# Mutating a minibinder against a stress-response A/B barrel protein

The target was a stress-response A/B barrel domain-containing protein from Microbotryomycetes, a class of fungi. Its binding site combined largely hydrophobic strand residues with adjoining helices and loops bearing charged side chains.

Target sequence: MGLITHIVSFTYAPTVSSSEKHLIASSFLALKERCALPKDFYANTQAEAESDEARVEGETLDGGRYIVECSGGCNNSPEGFSRGFEHTFILTFRNKQERDYYLDRDPAHQAFKEMLGGKLADDGKSKLIGVWVFDFEAGVFE

Starting minibinder, 66 residues: STFREVGERFMRRLIADGASPRQAEETARRAARRIRREPEKFETFRLAVAEPRPPWEVMLFLGITF

The predicted pose of the binder on its target:
Amino acid sequence: MGLITHIVSFTYAPTVSSSEKHLIASSFLALKERCALPKDFYANTQAEAESDEARVEGETLDGGRYIVECSGGCNNSPEGFSRGFEHTFILTFRNKQERDYYLDRDPAHQAFKEMLGGKLADDGKSKLIGVWVFDFEAGVFE
Amino acid sequence: STFREVGERFMRRLIADGASPRQAEETARRAARRIRREPEKFETFRLAVAEPRPPWEVMLFLGITF
């Protein structure tokens, strides 16, 4: 099973200062240290795929850190094809199950997303005005 | 509008934004699962889906993206 690469690019709202952009980026990179699997994650993987009980709130996080790599930076491409994206982050996961847990369940990741969306995230006041996401399994092109 | 109807509309928005039908179905399923766990979010989700907005904004509200 190949590693999963998860690529995220942000364009920030015009009102977001350079200092705040840096704080958001630092918080994203910190997810490598803060994200952890729940205890017995693999014993429960089948149930989590299809269960309404698939929640992470209040779960014990003794399963350890799982993000293999998390890097990012400010766009410095001179070519002009970046479509206005300002920051890109690249995460590596061991498999699809851990990537899916990260997206939907990880409480550290949820807290980061709340930081981005303000108080009621979808009232149109997100700190982001553009998002691009691309995932691939290493070596798989079909 | 029922959960099913709102979910189907969200799925159509995802496809119009470039998702494959399979990706749109899976994303709509993830949204429904989140709403069942947090039913108080349904009215905001319904209204957000009714407006011409990028689908990632809805997904961010639900906490199921990037």

At the start, the binder's terminal Phe66 nestled among target Val8, Phe10, Leu116, Leu128 and Val131, its backbone hydrogen-bonded to target Tyr102 and His109. From binder helix 4, Trp56 lay against target Leu128 through Val131, Leu60 against target Lys113, and Phe61 against target Leu120. Binder Arg30, in helix 2, formed a salt bridge with target Asp104.

All structures and outcomes here came from computation, not measurement. Each variant was built on and compared with the template, the best design up to that point.

## F61K/G63D

F61K/G63D was predicted to destabilize the complex. Binder Lys61 gave up the phenylalanine's packing against target Leu120 and only grazed target Gly124. In the binder's tail, Asp63 kept its backbone hydrogen bond to target Lys113 and met target Gln110, but sat near the like charge of target Glu114. Binder Arg34 also lost its hydrogen bond to the target. Lost hydrophobic contact, repulsion or both could have been responsible, and the template stayed.

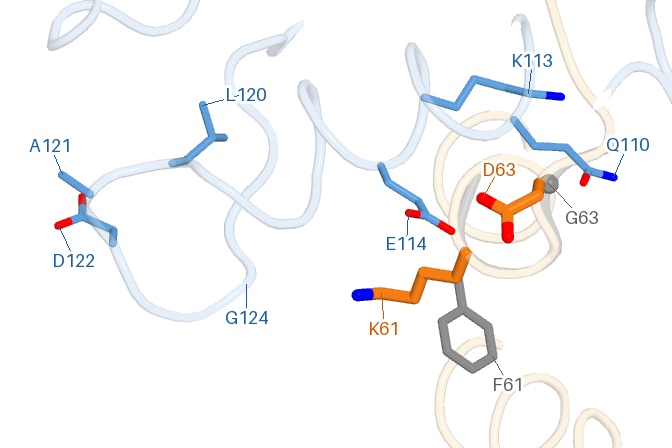
G63D and F61K near target Lys113, Glu114 and Leu120, with old side chains gray, new ones orange and target residues blue. Throughout, dashed lines are the polar contacts of just the one model drawn; the text follows the consensus of the predictions, so the two can differ.

## L62N/F66Y

Carrying L62N/F66Y, the binder was severely impaired in predicted binding, and the pair was dropped. The variant could not be placed reliably on the target. Tyrosine added a hydroxyl where binder Phe66 had hydrophobic surroundings, a plausible cost because burying a polar group strips away its water. Binder Leu62 had no consistent target contact, but asparagine might have unsettled helix 4.

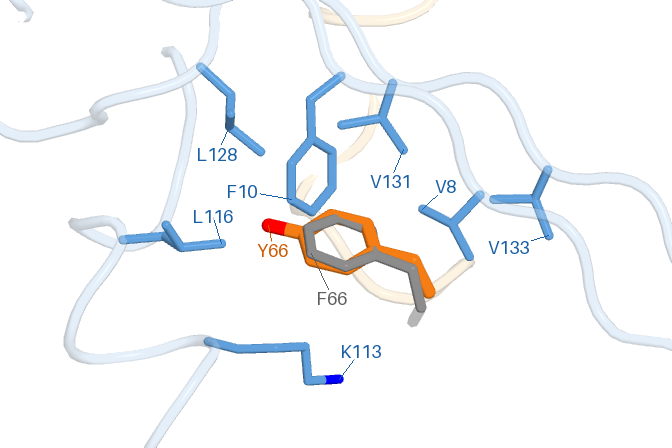
F66Y with target Val8, Phe10, Leu116, Leu128 and Val131.

## V58S/L60V

With V58S/L60V, the binder's affinity was expected to fall sharply, so the template remained. No trustworthy bound arrangement emerged. Binder Leu60 had rested against target Lys113, which a shorter valine might not reach, while binder Val58 had no lasting target contact. Valine also favors helices less than leucine does, but neither mutation could be blamed separately.

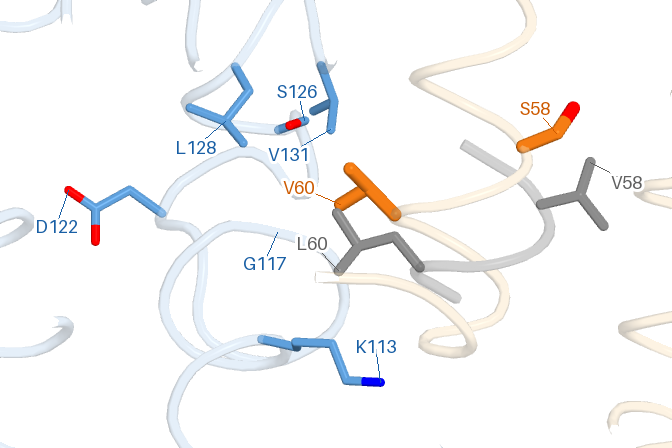
L60V and V58S with target Lys113, Gly117 and Leu128.

## W56T/F66D

For modelled binding, W56T/F66D was highly detrimental and was discarded. The binding geometry became uncertain. Threonine offered little of the surface that binder Trp56 had laid along target Leu128 through Val131, and aspartate put a charge in place of binder Phe66. Losing either aromatic ring could plausibly have done the damage.

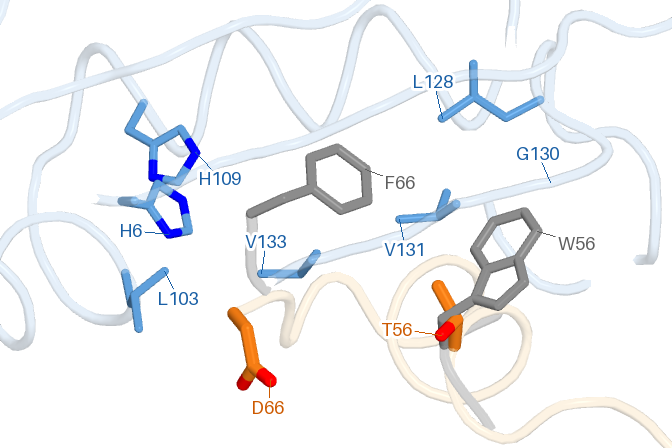
F66D and W56T, laid onto the earlier design's pose, with target His109, Leu128, Gly130 and Val131.

## T65I

As a variant of the template, T65I was a stronger predicted binder and became the new template. In the binder's tail, Thr65 had hydrogen-bonded to target Lys113 through its backbone. Ile65 instead brushed target Leu103, His109, Lys113, Val131 and Val133, while binder Phe66 gained packing against target Phe112. A nonpolar side chain may have seated the tail better in these largely hydrophobic surroundings.

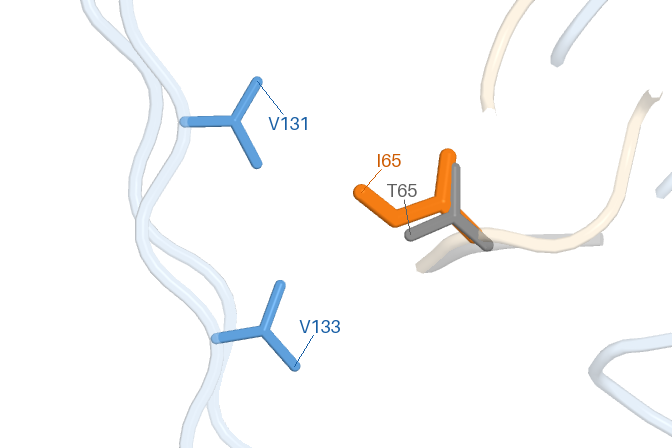
T65I beside target Val131 and Val133.

## R33L

R33L left the computed stability of the complex about unchanged and was not kept. Binder Arg33, in helix 2, had only skimmed target Asp52 and Asp104, and leucine made no persistent contact. Binder Arg37 gained packing against target Arg105. Despite its acidic neighbors, the charge at position 33 apparently contributed little.

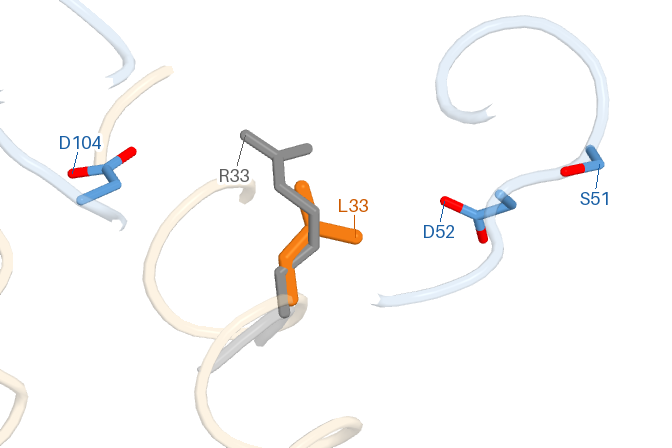
R33L near target Ser51, Asp52 and Asp104.

## W56V

Carrying W56V, the binder was greatly impaired in modelled binding, and the template stood. No dependable placement on the target was found. This mutation isolated binder Trp56: valine was still hydrophobic, but probably too small to replace the broad indole ring along target Leu128, Ile129, Gly130 and Val131. The same reasoning fitted the earlier threonine.

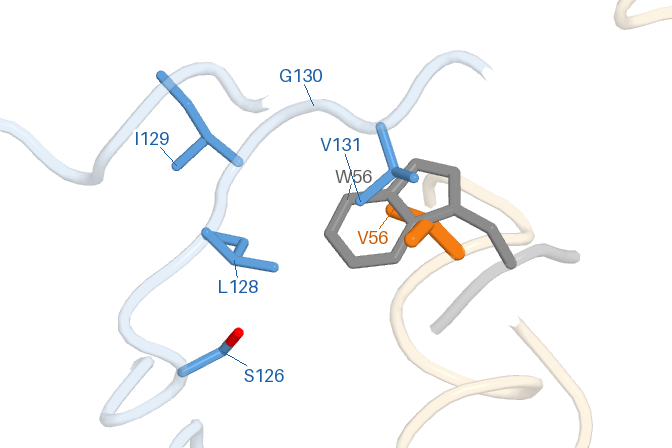
W56V with target Leu128, Ile129, Gly130 and Val131.

## E57R

With E57R, affinity was predicted to hold roughly steady, leaving the template as it was. Binder Glu57, in helix 4, had lightly touched target Leu120. Arginine hydrogen-bonded to target Ser126 and the backbone of target Leu128. Binder Arg53 gained a salt bridge with target Asp123, and binder Ile65 a backbone hydrogen bond to target Lys113. These polar contacts may only have repaid the cost of displacing water.

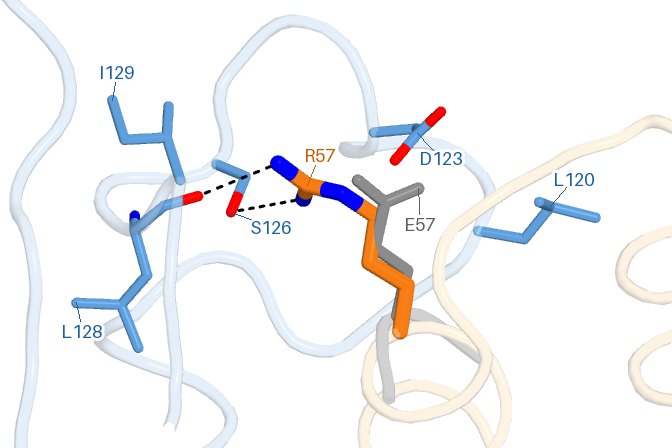
E57R with target Leu120, Asp123, Ser126 and Leu128.

## R34A/E57R

For predicted binding, R34A/E57R was beneficial, and both mutations entered the template. Binder Arg57 again bonded to target Ser126 and Leu128, binder Arg53 paired with target Asp123, and binder Arg37 leaned on target Arg105. In binder helix 2, Ala34 gave up the arginine's hydrogen bond to the backbone of target Asp104.

Since E57R alone had been neutral, R34A made the difference, although it may have needed its partner. Removing a positive charge in the region facing target Arg105 might have helped, but the contacts did not establish this.

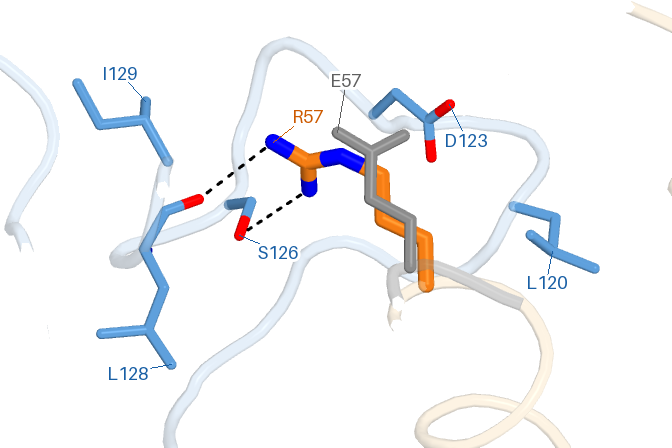
E57R, from R34A/E57R, with target Asp123, Ser126 and Leu128.

## R37P/R57A

R37P/R57A was a far weaker binder than the template in the prediction and was set aside. Binder Pro37 lost the packing against target Arg105, and binder Ala57 lost the hydrogen bonds to target Ser126 and Leu128. Proline, lacking a backbone amide hydrogen, may also have distorted helix 2. Binder Phe66 lost contact with target Lys113, and new packing by binder Leu47 and Phe61 around target Gly118 through Leu120 did not compensate.

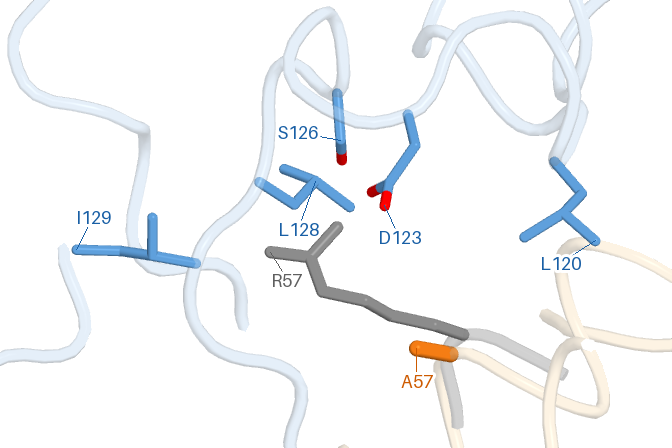
R57A, from R37P/R57A, with target Leu120, Ser126 and Leu128.

## M11K/R57A

M11K/R57A destabilized the modelled complex and was not adopted. Binder Ala57 again lacked the arginine's hydrogen bonds, merely grazing target Leu120, and binder Phe66 again left target Lys113. Binder position 11, in helix 1, had no regular target contact before or after, though lysine could have disturbed the fold. The repeated decline suggested that Arg57 mattered in this template, without isolating it.

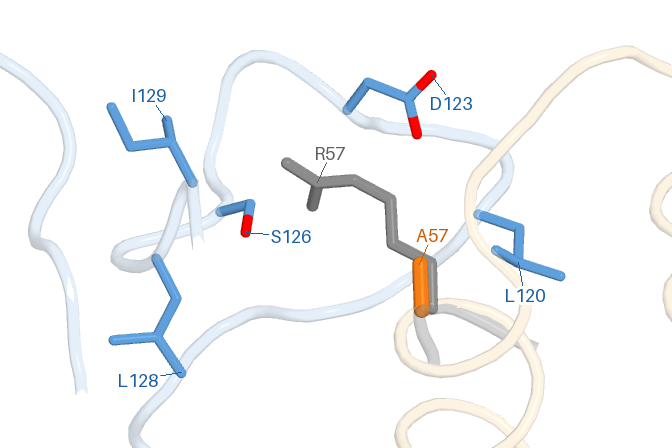
R57A, from M11K/R57A, with target Leu120, Ser126 and Leu128.

## G7I

Carrying G7I, the binder was essentially unchanged in predicted binding, so glycine stayed. Neither residue at this helix 1 position engaged the target consistently. Elsewhere, binder Arg53 traded its salt bridge with target Asp123 for a hydrogen bond to the backbone of target Leu120, and binder Leu60 met target Lys119, with no evident net effect.

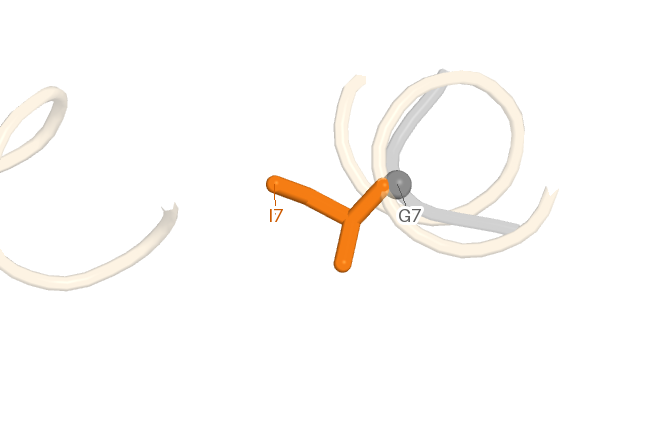
G7I, with no target residue close enough to be drawn.

## S20T/P52G

With S20T/P52G, affinity was expected to rise, and this variant became the template. Both positions lay in binder loops, without sustained target contact before or after. Binder Thr44, in helix 3, gained packing against target Leu120. Replacing rigid proline with flexible glycine might have let the helices settle differently, but the contacts gave no direct explanation, and neither mutation was tried alone.

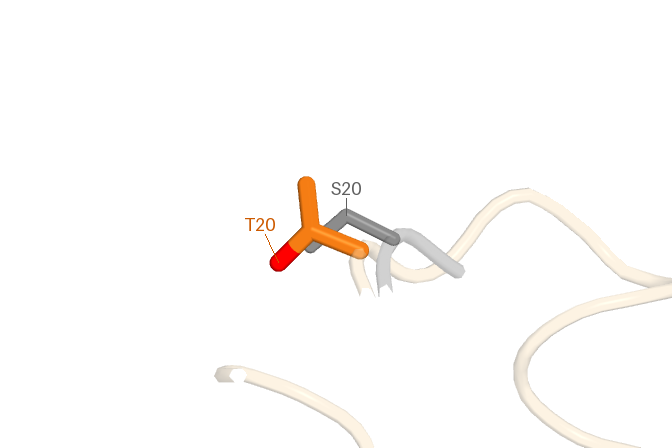
S20T, with no target residue near enough to be shown.

## R13Q

For computed binding, R13Q was about neutral and was not carried forward. Neither arginine nor glutamine at this position in binder helix 1 held a target contact, so the charge there seemed dispensable.

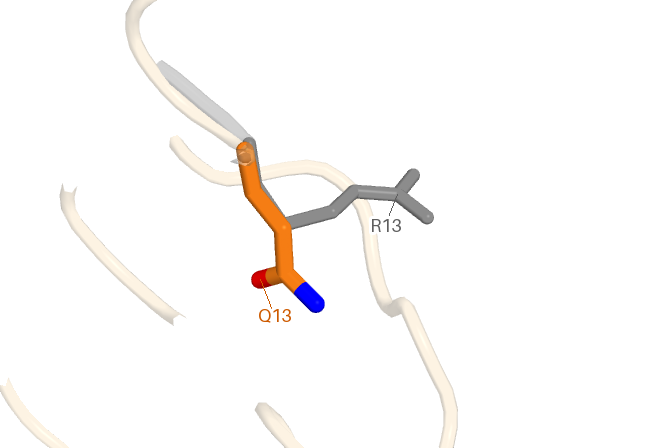
R13Q, with no target residue within drawing range.

## E38Y/I65S

As a variant of the template, E38Y/I65S was a weaker predicted binder and was rejected. In a binder loop, Tyr38 reached target Ala54, where glutamate had made no stable contact. Binder Ser65 exchanged the isoleucine's light contacts for backbone hydrogen bonds with target Leu103 and Lys113.

Binder Phe66 gained target Val133 but lost its packing against target Leu116 and its hydrogen bond to target Tyr102. Binder Gly63 lost its bond to target Gln110. A shifted tail was a plausible cause, consistent with isoleucine's earlier advantage over threonine, although Tyr38 could also have contributed.

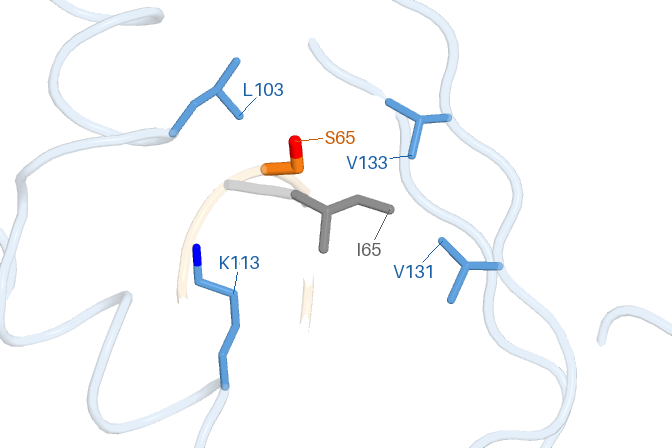
I65S with target Leu103, Lys113, Val131 and Val133.

## R37Y/R57N

R37Y/R57N was predicted to destabilize the complex greatly, and the template was retained. Binder Tyr37 lay against target Arg55 in place of target Arg105, and binder Arg36 lost a salt bridge with target Asp52. Binder Asn57 only brushed target Gly118 and Ser126, probably being too short to reproduce the arginine's hydrogen bonds. Neither removing the like-charge pairing at position 37 nor adding a backbone bond from binder Ile65 to target Lys113 made up for these losses.

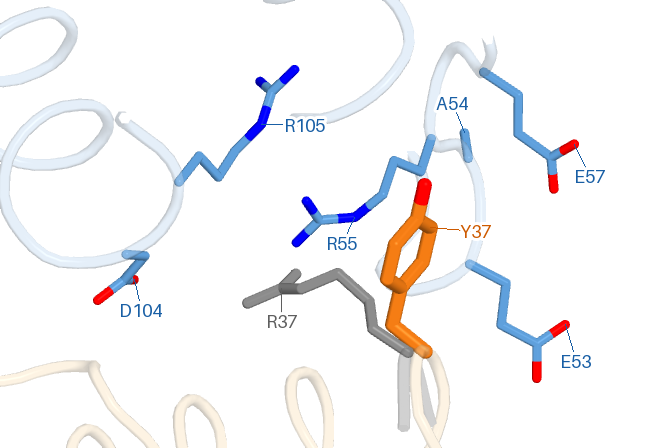
R37Y with target Ala54, Arg55, Asp104 and Arg105.

## The resulting design

The best design overall carried S20T/R34A/P52G/E57R/T65I. Its predicted binding was far better than that of the starting design, and its interface was modelled with confidence.

Final sequence: STFREVGERFMRRLIADGATPRQAEETARRAARAIRREPEKFETFRLAVAEGRPPWRVMLFLGIIF

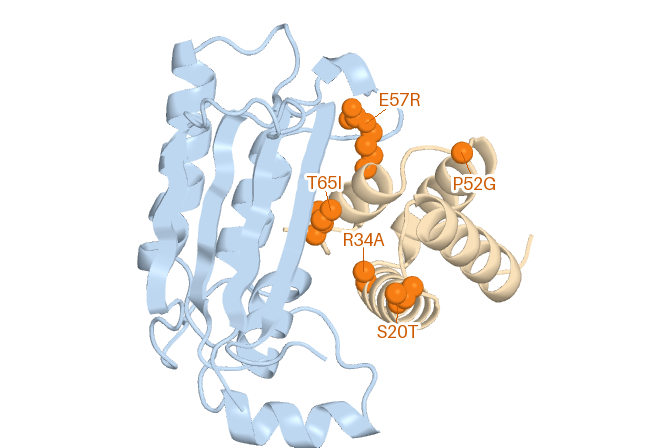
The whole final complex, with the target pale blue, the binder pale orange and side chains that differ from the start as orange spheres.

## What this target wants from a binder

The predictions favored aromatic anchors: binder Trp56 along target Leu128 through Val131, and binder Phe66 among target Val8, Phe10, Phe112 and Leu116. Only the tryptophan was tested by a single mutation. Hydrophobic support came from binder Ile65 in the tail, binder Leu60 against target Lys113, and binder Phe61 against target Leu120, which binder Thr44 and Ala48 also touched.

Around this core, the favored design used a long hydrogen-bond donor, binder Arg57, to reach target Ser126 and Leu128, with a gain seen only when it came together with Ala34. Binder Arg30, Arg36 and Arg53 paired with target Asp104, Asp52 and Asp123, respectively, while binder Arg37 rested against target Arg105 despite their like charges.

The predictions argued most directly against shrinking binder Trp56. Paired mutations also cautioned against polar or charged replacements at binder positions 61, 65 and 66, a shorter side chain at 60, an acid at 63 near target Glu114, and replacing binder Arg37 or Arg57. Overall, they favored preserving the hydrophobic core contacts, since extra hydrogen bonds alone did not ensure a gain.